The starting design is a 64-residue helical minibinder that lays its third helix across the target, a DUF4272 domain-containing protein from Caulobacter. Every structure and outcome here is computed, with nothing measured in an assay.

Target sequence: MNLEDDFPPDEIRLPEEVARSALALFATTGVAFGADRDEVIDWLRENGLWAELSPMELAFLENPSPPEKVIVDRGWDSESLMVLAWALGHVSQLPAADEQCELGQLGDAFPPFADISAHAFIADARLRPDTELQQLQEECFHLHAEGRNARLQNRAPRKAVNIEIIQERHRAINWVNGYDSAPWDEVTSDT

Starting binder sequence: SEIEEAKKEIKEIAKDYWDEDDTPDELASKLAEELSGEDKMRLSFKIARLRKLAKEEEEREKKK

Modelled complex:
């Protein structure tokens, strides 16, 4: 008998749950890059997404004058957003782990820039096959570990990776795959 | 009108890409090709507002 196997496996998030989180993240990232905070808040409320904000996302949007460090941190959410968009099938290929994402890739698929309602975006949501989601998680784990080890050892990484990029992508795919069933603000990217 | 105010806000940001004859979808398509992802994020919610206002105007005209 193997008692350590009694823990339930992580459960991949439902597609609509990922879509709701992606829209909330799109909105908060938008403000970090200069979208009008009041317009974004109005949009979230009009579309029933205000309650979807994580505590950190809510705190960011409610502060009219956030510190620069907070704005920068929310700007890194663009890497997490790209993973959610990829998982939903709206981005065909993530950039290399040492190349920052291009937010322009999202505009054709994401409301409100795209002419699709938030409701339809959520209702139509589908995820990539479980094997692809789990494969990305494993890849992110190994790239993140290499990036962290290289930094600790004050050397160049053996693989093309930027730790600031990969840590955000790793956290996002962990959340998609239900790691520890952690909510968005609490999901970790252990290596 | 609210439509005119929304267009003015977008025009101030979009500048040379603005065309009075563009529908919101035509404007969005043009901006997708010309603007950085950051500028798209900045305008995204203004374009959404313009689409909403235009749709509301169409619905008012259809109910006559």

The binder's Met41 and Phe45 rest on a largely nonpolar surface around the target's Phe26, while its second and third helices meet the target's loop at Pro112 and Phe113. Its Lys46 and Lys52 form salt bridges with the target's Glu39 and Glu46. Each trial swaps binder residues in the baseline, the best design up to that point.

## Trial 1: Glu38Asp

What happens when Glu38Asp shortens an acidic side chain on the third helix? The design ranks worse. Glutamate lies against the target's Phe33, whereas aspartate only grazes Phe33 and Leu103. The lost reach probably matters, and a new salt bridge from the binder's Lys40 to the target's Asp108 does not compensate.

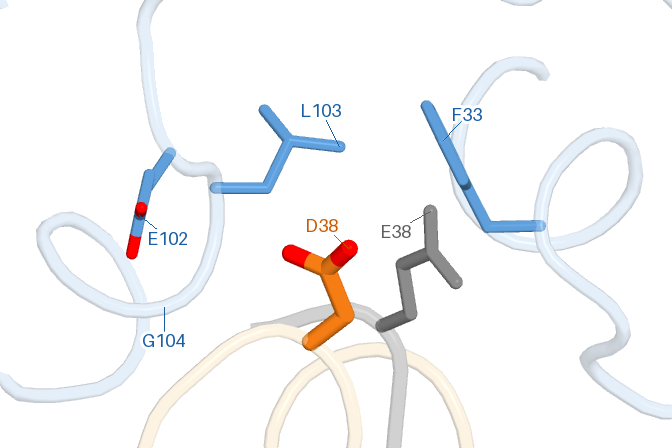
Glu38Asp near the target's Phe33 and Leu103, with the old side chain gray, the new one orange and target residues blue. Throughout, dashed lines are the polar contacts of just the one model drawn; the text counts only contacts that most of the models share.

## Trial 2: Lys40Phe

How does an aromatic ring fare with Lys40Phe? The modelled interaction gets stronger. Lysine touches the target's Gly104 and Phe113 and hydrogen-bonds to the Gly104 backbone. Phenylalanine gives up that bond but also reaches Phe26, Leu103, Leu106 and Gly107. This nonpolar patch, left open by its glycines, seems to suit a flat ring better than a charged chain. Phe40 joins the baseline.

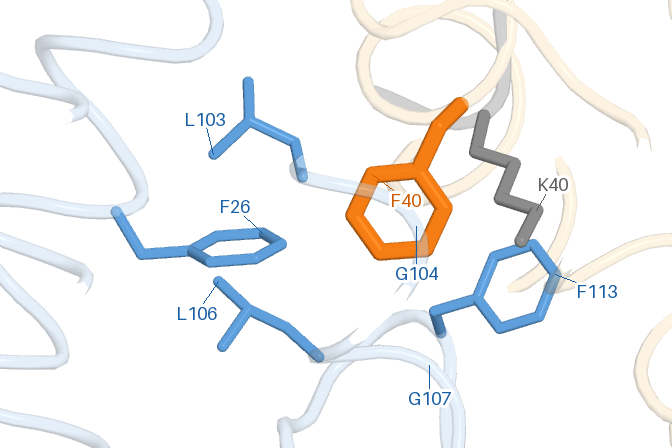
Lys40Phe among the target's Phe26, Leu103, Leu106 and Phe113.

## Trial 3: Gly37Asp and Ala48Leu

What comes of enlarging two small third-helix residues with Gly37Asp and Ala48Leu? The pair ranks better, and both are carried forward. Glycine hardly meets the target's Phe33 and Leu103, but aspartate rests against both and hydrogen-bonds to the Leu103 backbone. Leucine extends alanine's contact with the target's Pro112 to Trp43 and Pro111. The binder's Asp25 also leaves the like-charged Asp115 of the target. This trial cannot divide the credit between the swaps.

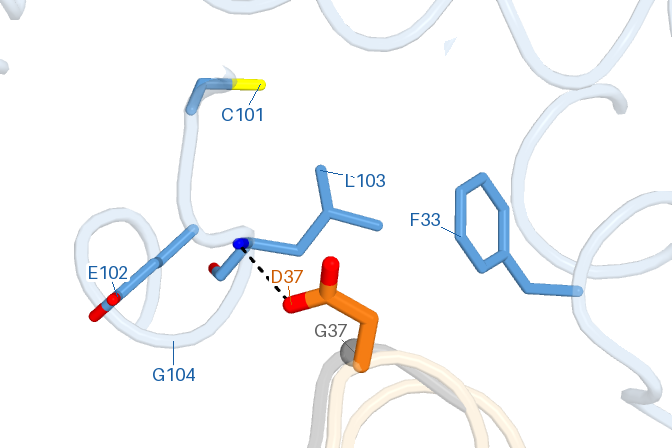
Gly37Asp beside the target's Phe33 and Leu103.

## Trial 4: Asp25Ser

Does removing a charge from the second helix with Asp25Ser matter? The ranking is essentially unchanged. Neither residue holds a lasting contact with the target, so there is probably little repulsion left to relieve. Asp25 stays.

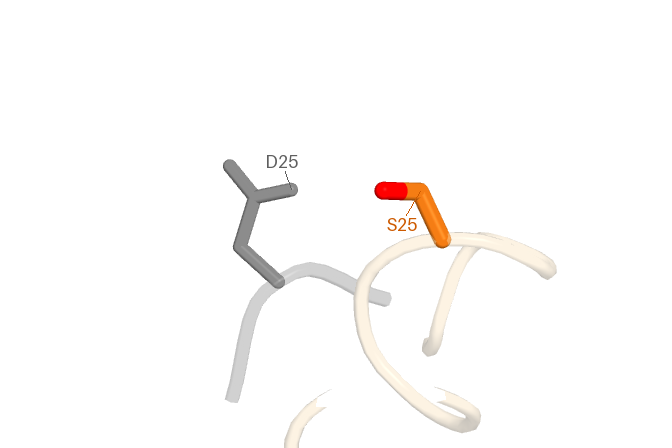
Asp25Ser, with the old binder laid onto the new pose and no target residue close enough to draw.

## Trial 5: Arg42Asn

What does Arg42Asn, a shorter and neutral residue, do? It ranks about level with the baseline, which keeps Arg42. Arginine leans on the target's Gly34, while asparagine just brushes the loop from Gly34 to Asp36. That contact appears to contribute little.

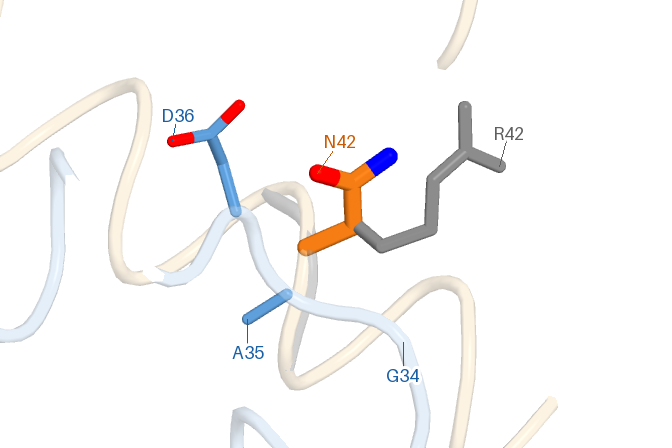
Arg42Asn by the target's Gly34, Ala35 and Asp36.

## Trial 6: Phe40Tyr and Leu43Phe

How do Phe40Tyr and Leu43Phe work together? They are computed to be unfavorable. Tyrosine loses phenylalanine's contacts with the target's Phe26 and Gly107, while binder position 43 touches the target's Phe113 either way. A hydroxyl may sit poorly in the nonpolar patch, though either swap could be responsible.

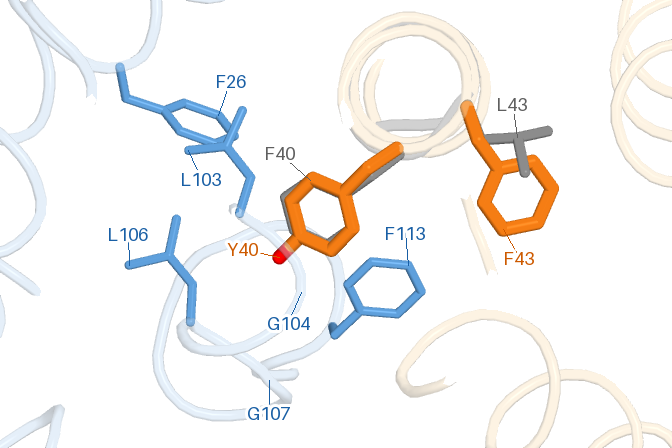
Phe40Tyr and Leu43Phe near the target's Phe26, Gly107 and Phe113.

## Trial 7: Lys52Arg

Does the kind of positive charge matter in Lys52Arg? The ranking hardly moves, and Lys52 remains. Both residues lie against the target's Glu46 and form a salt bridge with it, so they seem interchangeable here.

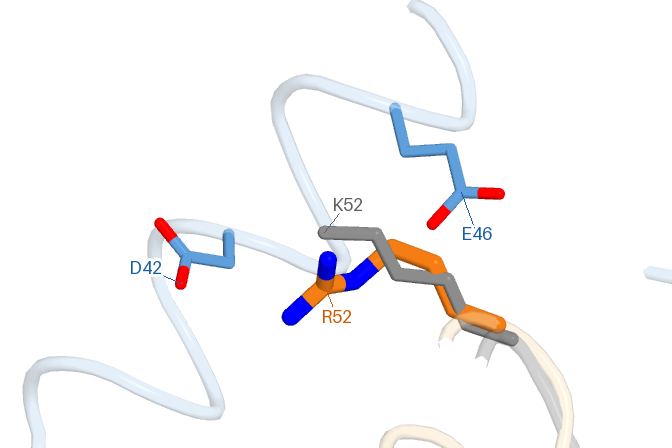
Lys52Arg near the target's Asp42 and Glu46.

## Trial 8: Arg51Asn

What follows from Arg51Asn, late in the third helix? The design ranks much as before, so Arg51 stays. Arginine touches the target's Pro112 and hydrogen-bonds to its backbone, while asparagine scarcely reaches it. The binder's Glu38 also slips off the target's Phe33. The contacts do not explain why these losses cost nothing evident.

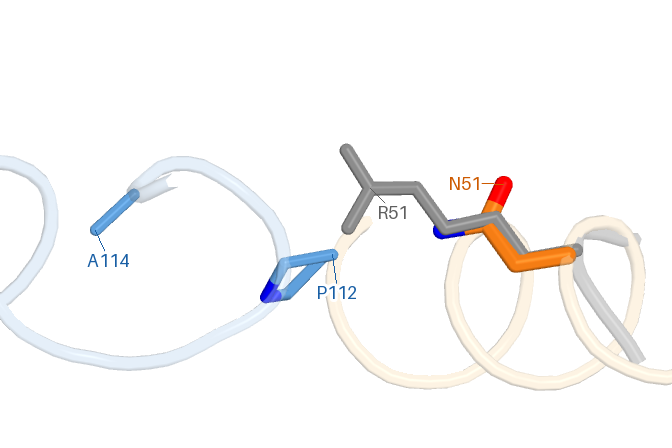
Arg51Asn near the target's Pro112 and Ala114.

## Trial 9: Glu38Lys and Arg42Gln

What if Glu38Lys reverses one charge while Arg42Gln removes another? There is no clear change, and neither is adopted. Lysine only skims the target's Phe33, but glutamine keeps arginine's contact with the target's Gly34 and adds a backbone hydrogen bond. The effects may cancel, or both may be small.

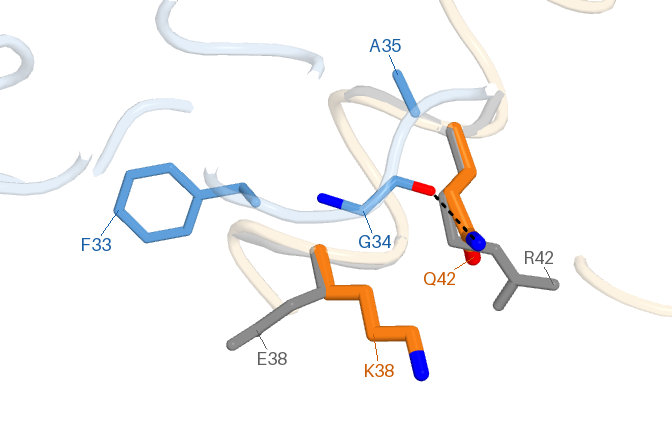
Glu38Lys and Arg42Gln by the target's Phe33, Gly34 and Ala35.

## Trial 10: Ser44Phe

What does a ring do mid-helix, with Ser44Phe? The design ranks far worse. Serine sits against the target's Pro112, but with phenylalanine the binder cannot be placed reliably. There is probably too little room for a ring where the helix runs so close to the target.

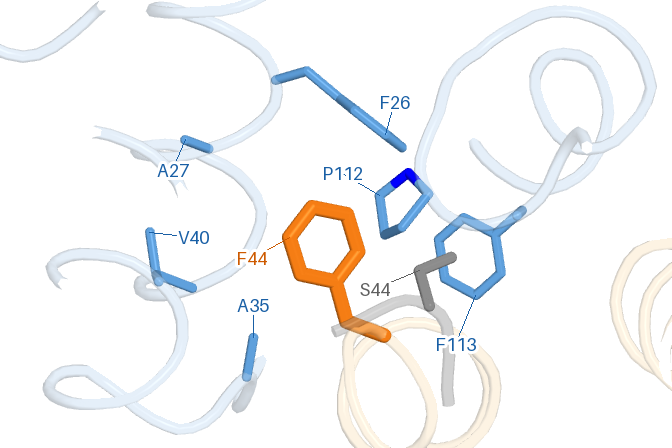
Ser44Phe near the target's Phe26, Pro112 and Phe113.

## Trial 11: Leu48Val

How does the smaller, branched residue of Leu48Val compare? The modelled interaction gets weaker. Valine keeps the target's Trp43 and Pro112 but misses Pro111. The binder's Ser44, Ile47 and Arg51 also lose Pro112, although Ser44 and Phe45 find other contacts. Leucine's longer reach seems to seat the helix better against this loop.

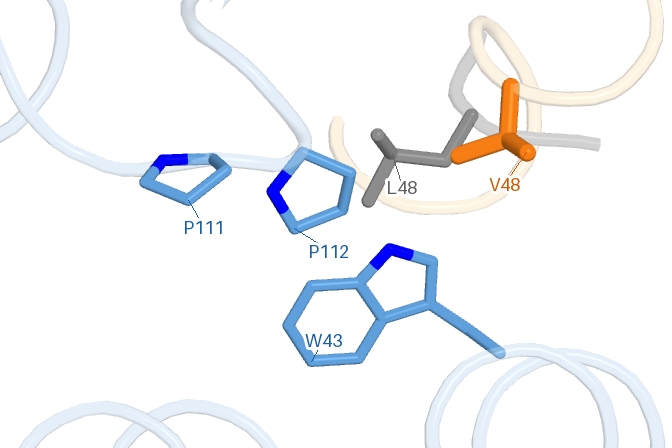
Leu48Val beside the target's Trp43, Pro111 and Pro112.

## Trial 12: Phe40Trp and Leu48Val

And if Phe40Trp accompanies Leu48Val? The combination ranks far worse. Valine again misses the target's Pro111, while tryptophan touches the same target residues as phenylalanine. The drop exceeds that for valine alone, suggesting that the larger ring adds a cost, though its contacts do not show why.

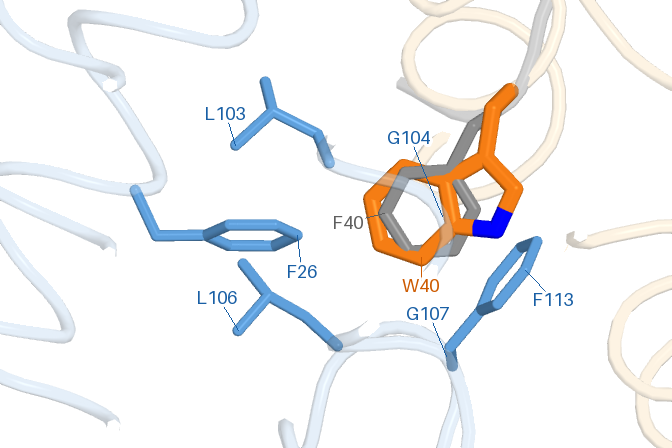
Phe40Trp among the target's Phe26, Leu103, Leu106 and Phe113.

## Trial 13: Leu43Trp and Phe45Met

Where do Leu43Trp and Phe45Met lead? They are computed to be strongly unfavorable, and the binder's placement becomes uncertain. In the baseline, Leu43 touches the target's Phe113, and Phe45 nestles among the target's Phe26, Ala27, Ala35, Val40 and Trp43. Methionine may fill that hollow poorly, or the new tryptophan may crowd the loop; the trial cannot separate the two.

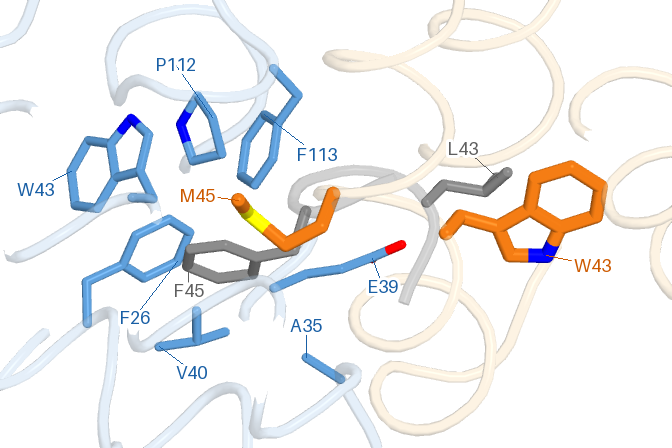
Leu43Trp and Phe45Met near the target's Phe26, Val40, Trp43 and Phe113.

## Trial 14: Phe45Arg

What about Phe45Arg on its own? It ranks far below the baseline, with no dependable placement on the target. The swap removes a ring from nonpolar surroundings and offers a charge that is costly to bury, which suggests that Phe45 anchors the interface.

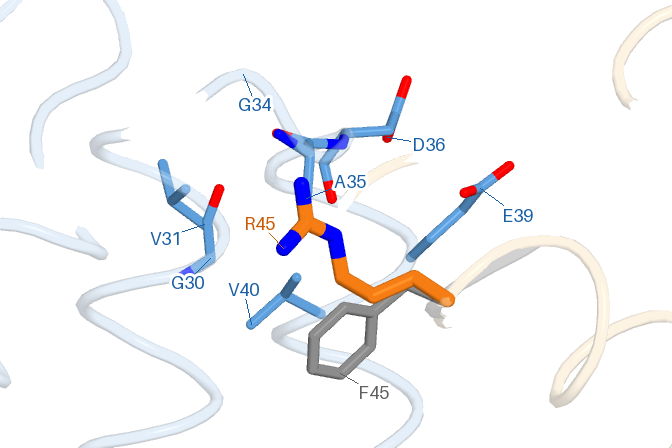
Phe45Arg laid onto the earlier design's pose, near the target's Ala35, Glu39 and Val40.

## Trial 15: Ala28Phe

What does Ala28Phe do on the second helix? It is computed to be favorable and enters the baseline. Alanine has no persistent target contact by this stage, whereas phenylalanine reaches the target's Gly104, Gly107 and Phe113, apparently extending the nonpolar surface covered by the binder's Phe40. The binder's Pro24 now meets Phe113 too, and its Arg51 trades the target's Pro112 for a salt bridge with Asp115.

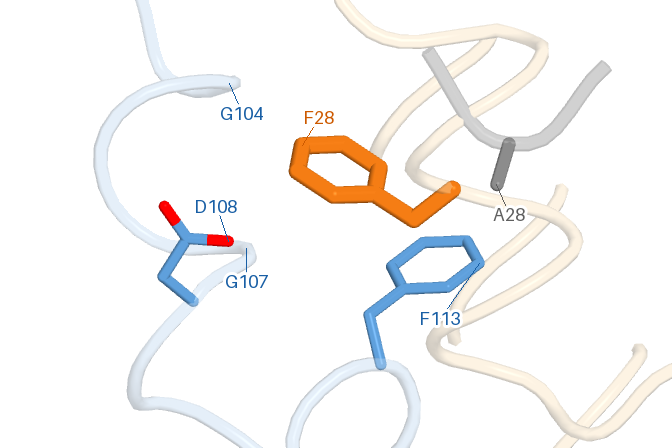
Ala28Phe by the target's Gly104, Gly107 and Phe113, with the old binder laid onto the new pose.

## Trial 16: Pro24Gly

How does Pro24Gly, trading rigidity for flexibility, turn out? The design ranks worse. Glycine loses proline's contact with the target's Phe113. The binder's Phe28 also leaves the target's Gly104 and Gly107, and the salt bridge to Asp115 goes, despite some new contacts elsewhere. Proline may help hold the second helix in position.

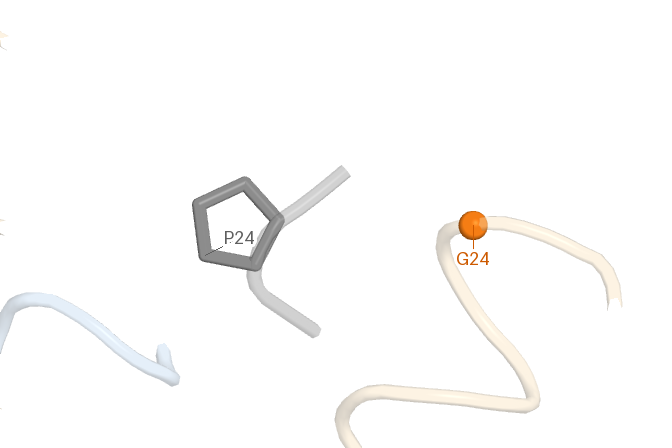
Pro24Gly, with the old binder laid onto the new pose and no target residue near enough to show.

## Trial 17: Ile47Leu

Does moving a branch point with Ile47Leu make a difference? The modelled interaction weakens. Both isomers touch the target's Pro112 and Phe113. However, the binder's Pro24 loses Phe113 and its Phe28 loses Gly104 and Gly107, even as Arg51 regains Pro112. Isoleucine's shape may support the way the second helix meets the target.

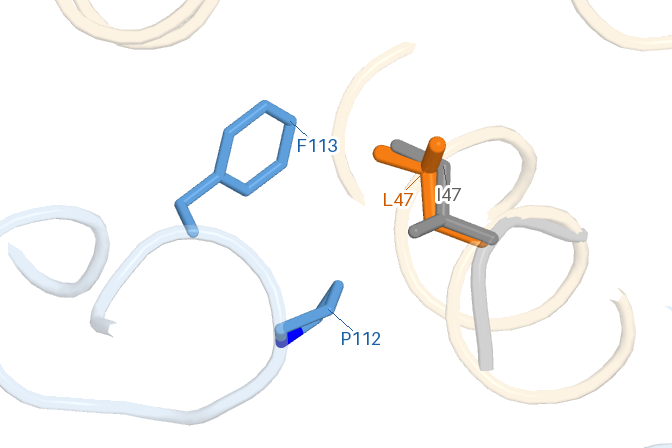
Ile47Leu against the target's Pro112 and Phe113.

## Trial 18: Phe40Glu

What happens with an acid, in Phe40Glu? The design ranks far worse. The binder adopts a different pose, with glutamate merely grazing the target's Glu102. The ring's contacts around Leu103, Leu106 and Phe113 are gone, consistent with a nonpolar patch that is a poor home for charge.

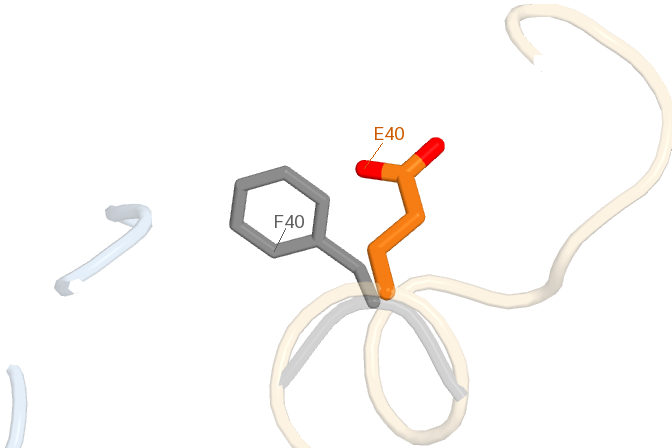
Phe40Glu, with the old binder laid onto the new pose and no target residue within drawing range.

## The resulting design

The best design overall comes from trial 15 and carries Ala28Phe, Gly37Asp, Lys40Phe and Ala48Leu. It ranks far better than the start, and its interface is predicted with confidence.

Final binder sequence: SEIEEAKKEIKEIAKDYWDEDDTPDELFSKLAEELSDEDFMRLSFKILRLRKLAKEEEEREKKK

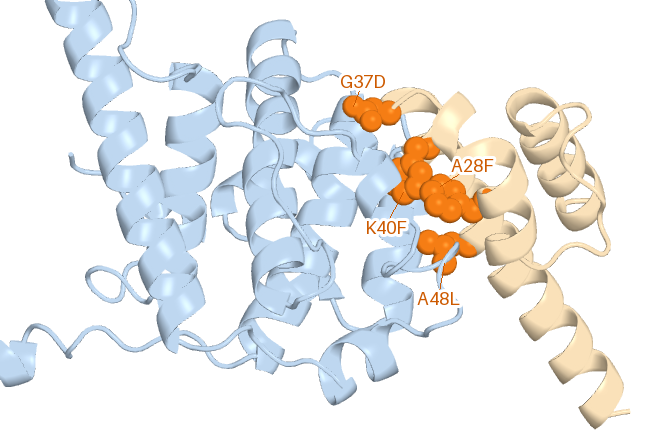
The whole final complex, with the target pale blue, the binder pale orange and side chains that differ from the start as orange spheres.

## What this target wants

The predictions favor a nonpolar core built on phenylalanines at binder positions 40 and 45. The first covers the target's patch around Leu103 and Phe113, and the second fills the hollow by Phe26 and Trp43. Met41 lies between them, though it is never varied. Phe28 extends the core, apparently helped by Pro24 and Ile47. Against the target's proline loop, leucine is preferred to valine at binder position 48, and a small serine to phenylalanine at 44.

At the rim, Asp37 offers a backbone hydrogen bond, although it is adopted only alongside Leu48, and glutamate is favored over aspartate at binder position 38. Positions 25, 42, 51 and 52 tolerate the polar swaps tried.

The predictions argue against charge at binder positions 40 and 45, bulk at 44 and glycine at 24. Tyrosine or tryptophan at 40, aromatics at 43 and methionine at 45 also look risky, though each appears only in a paired swap.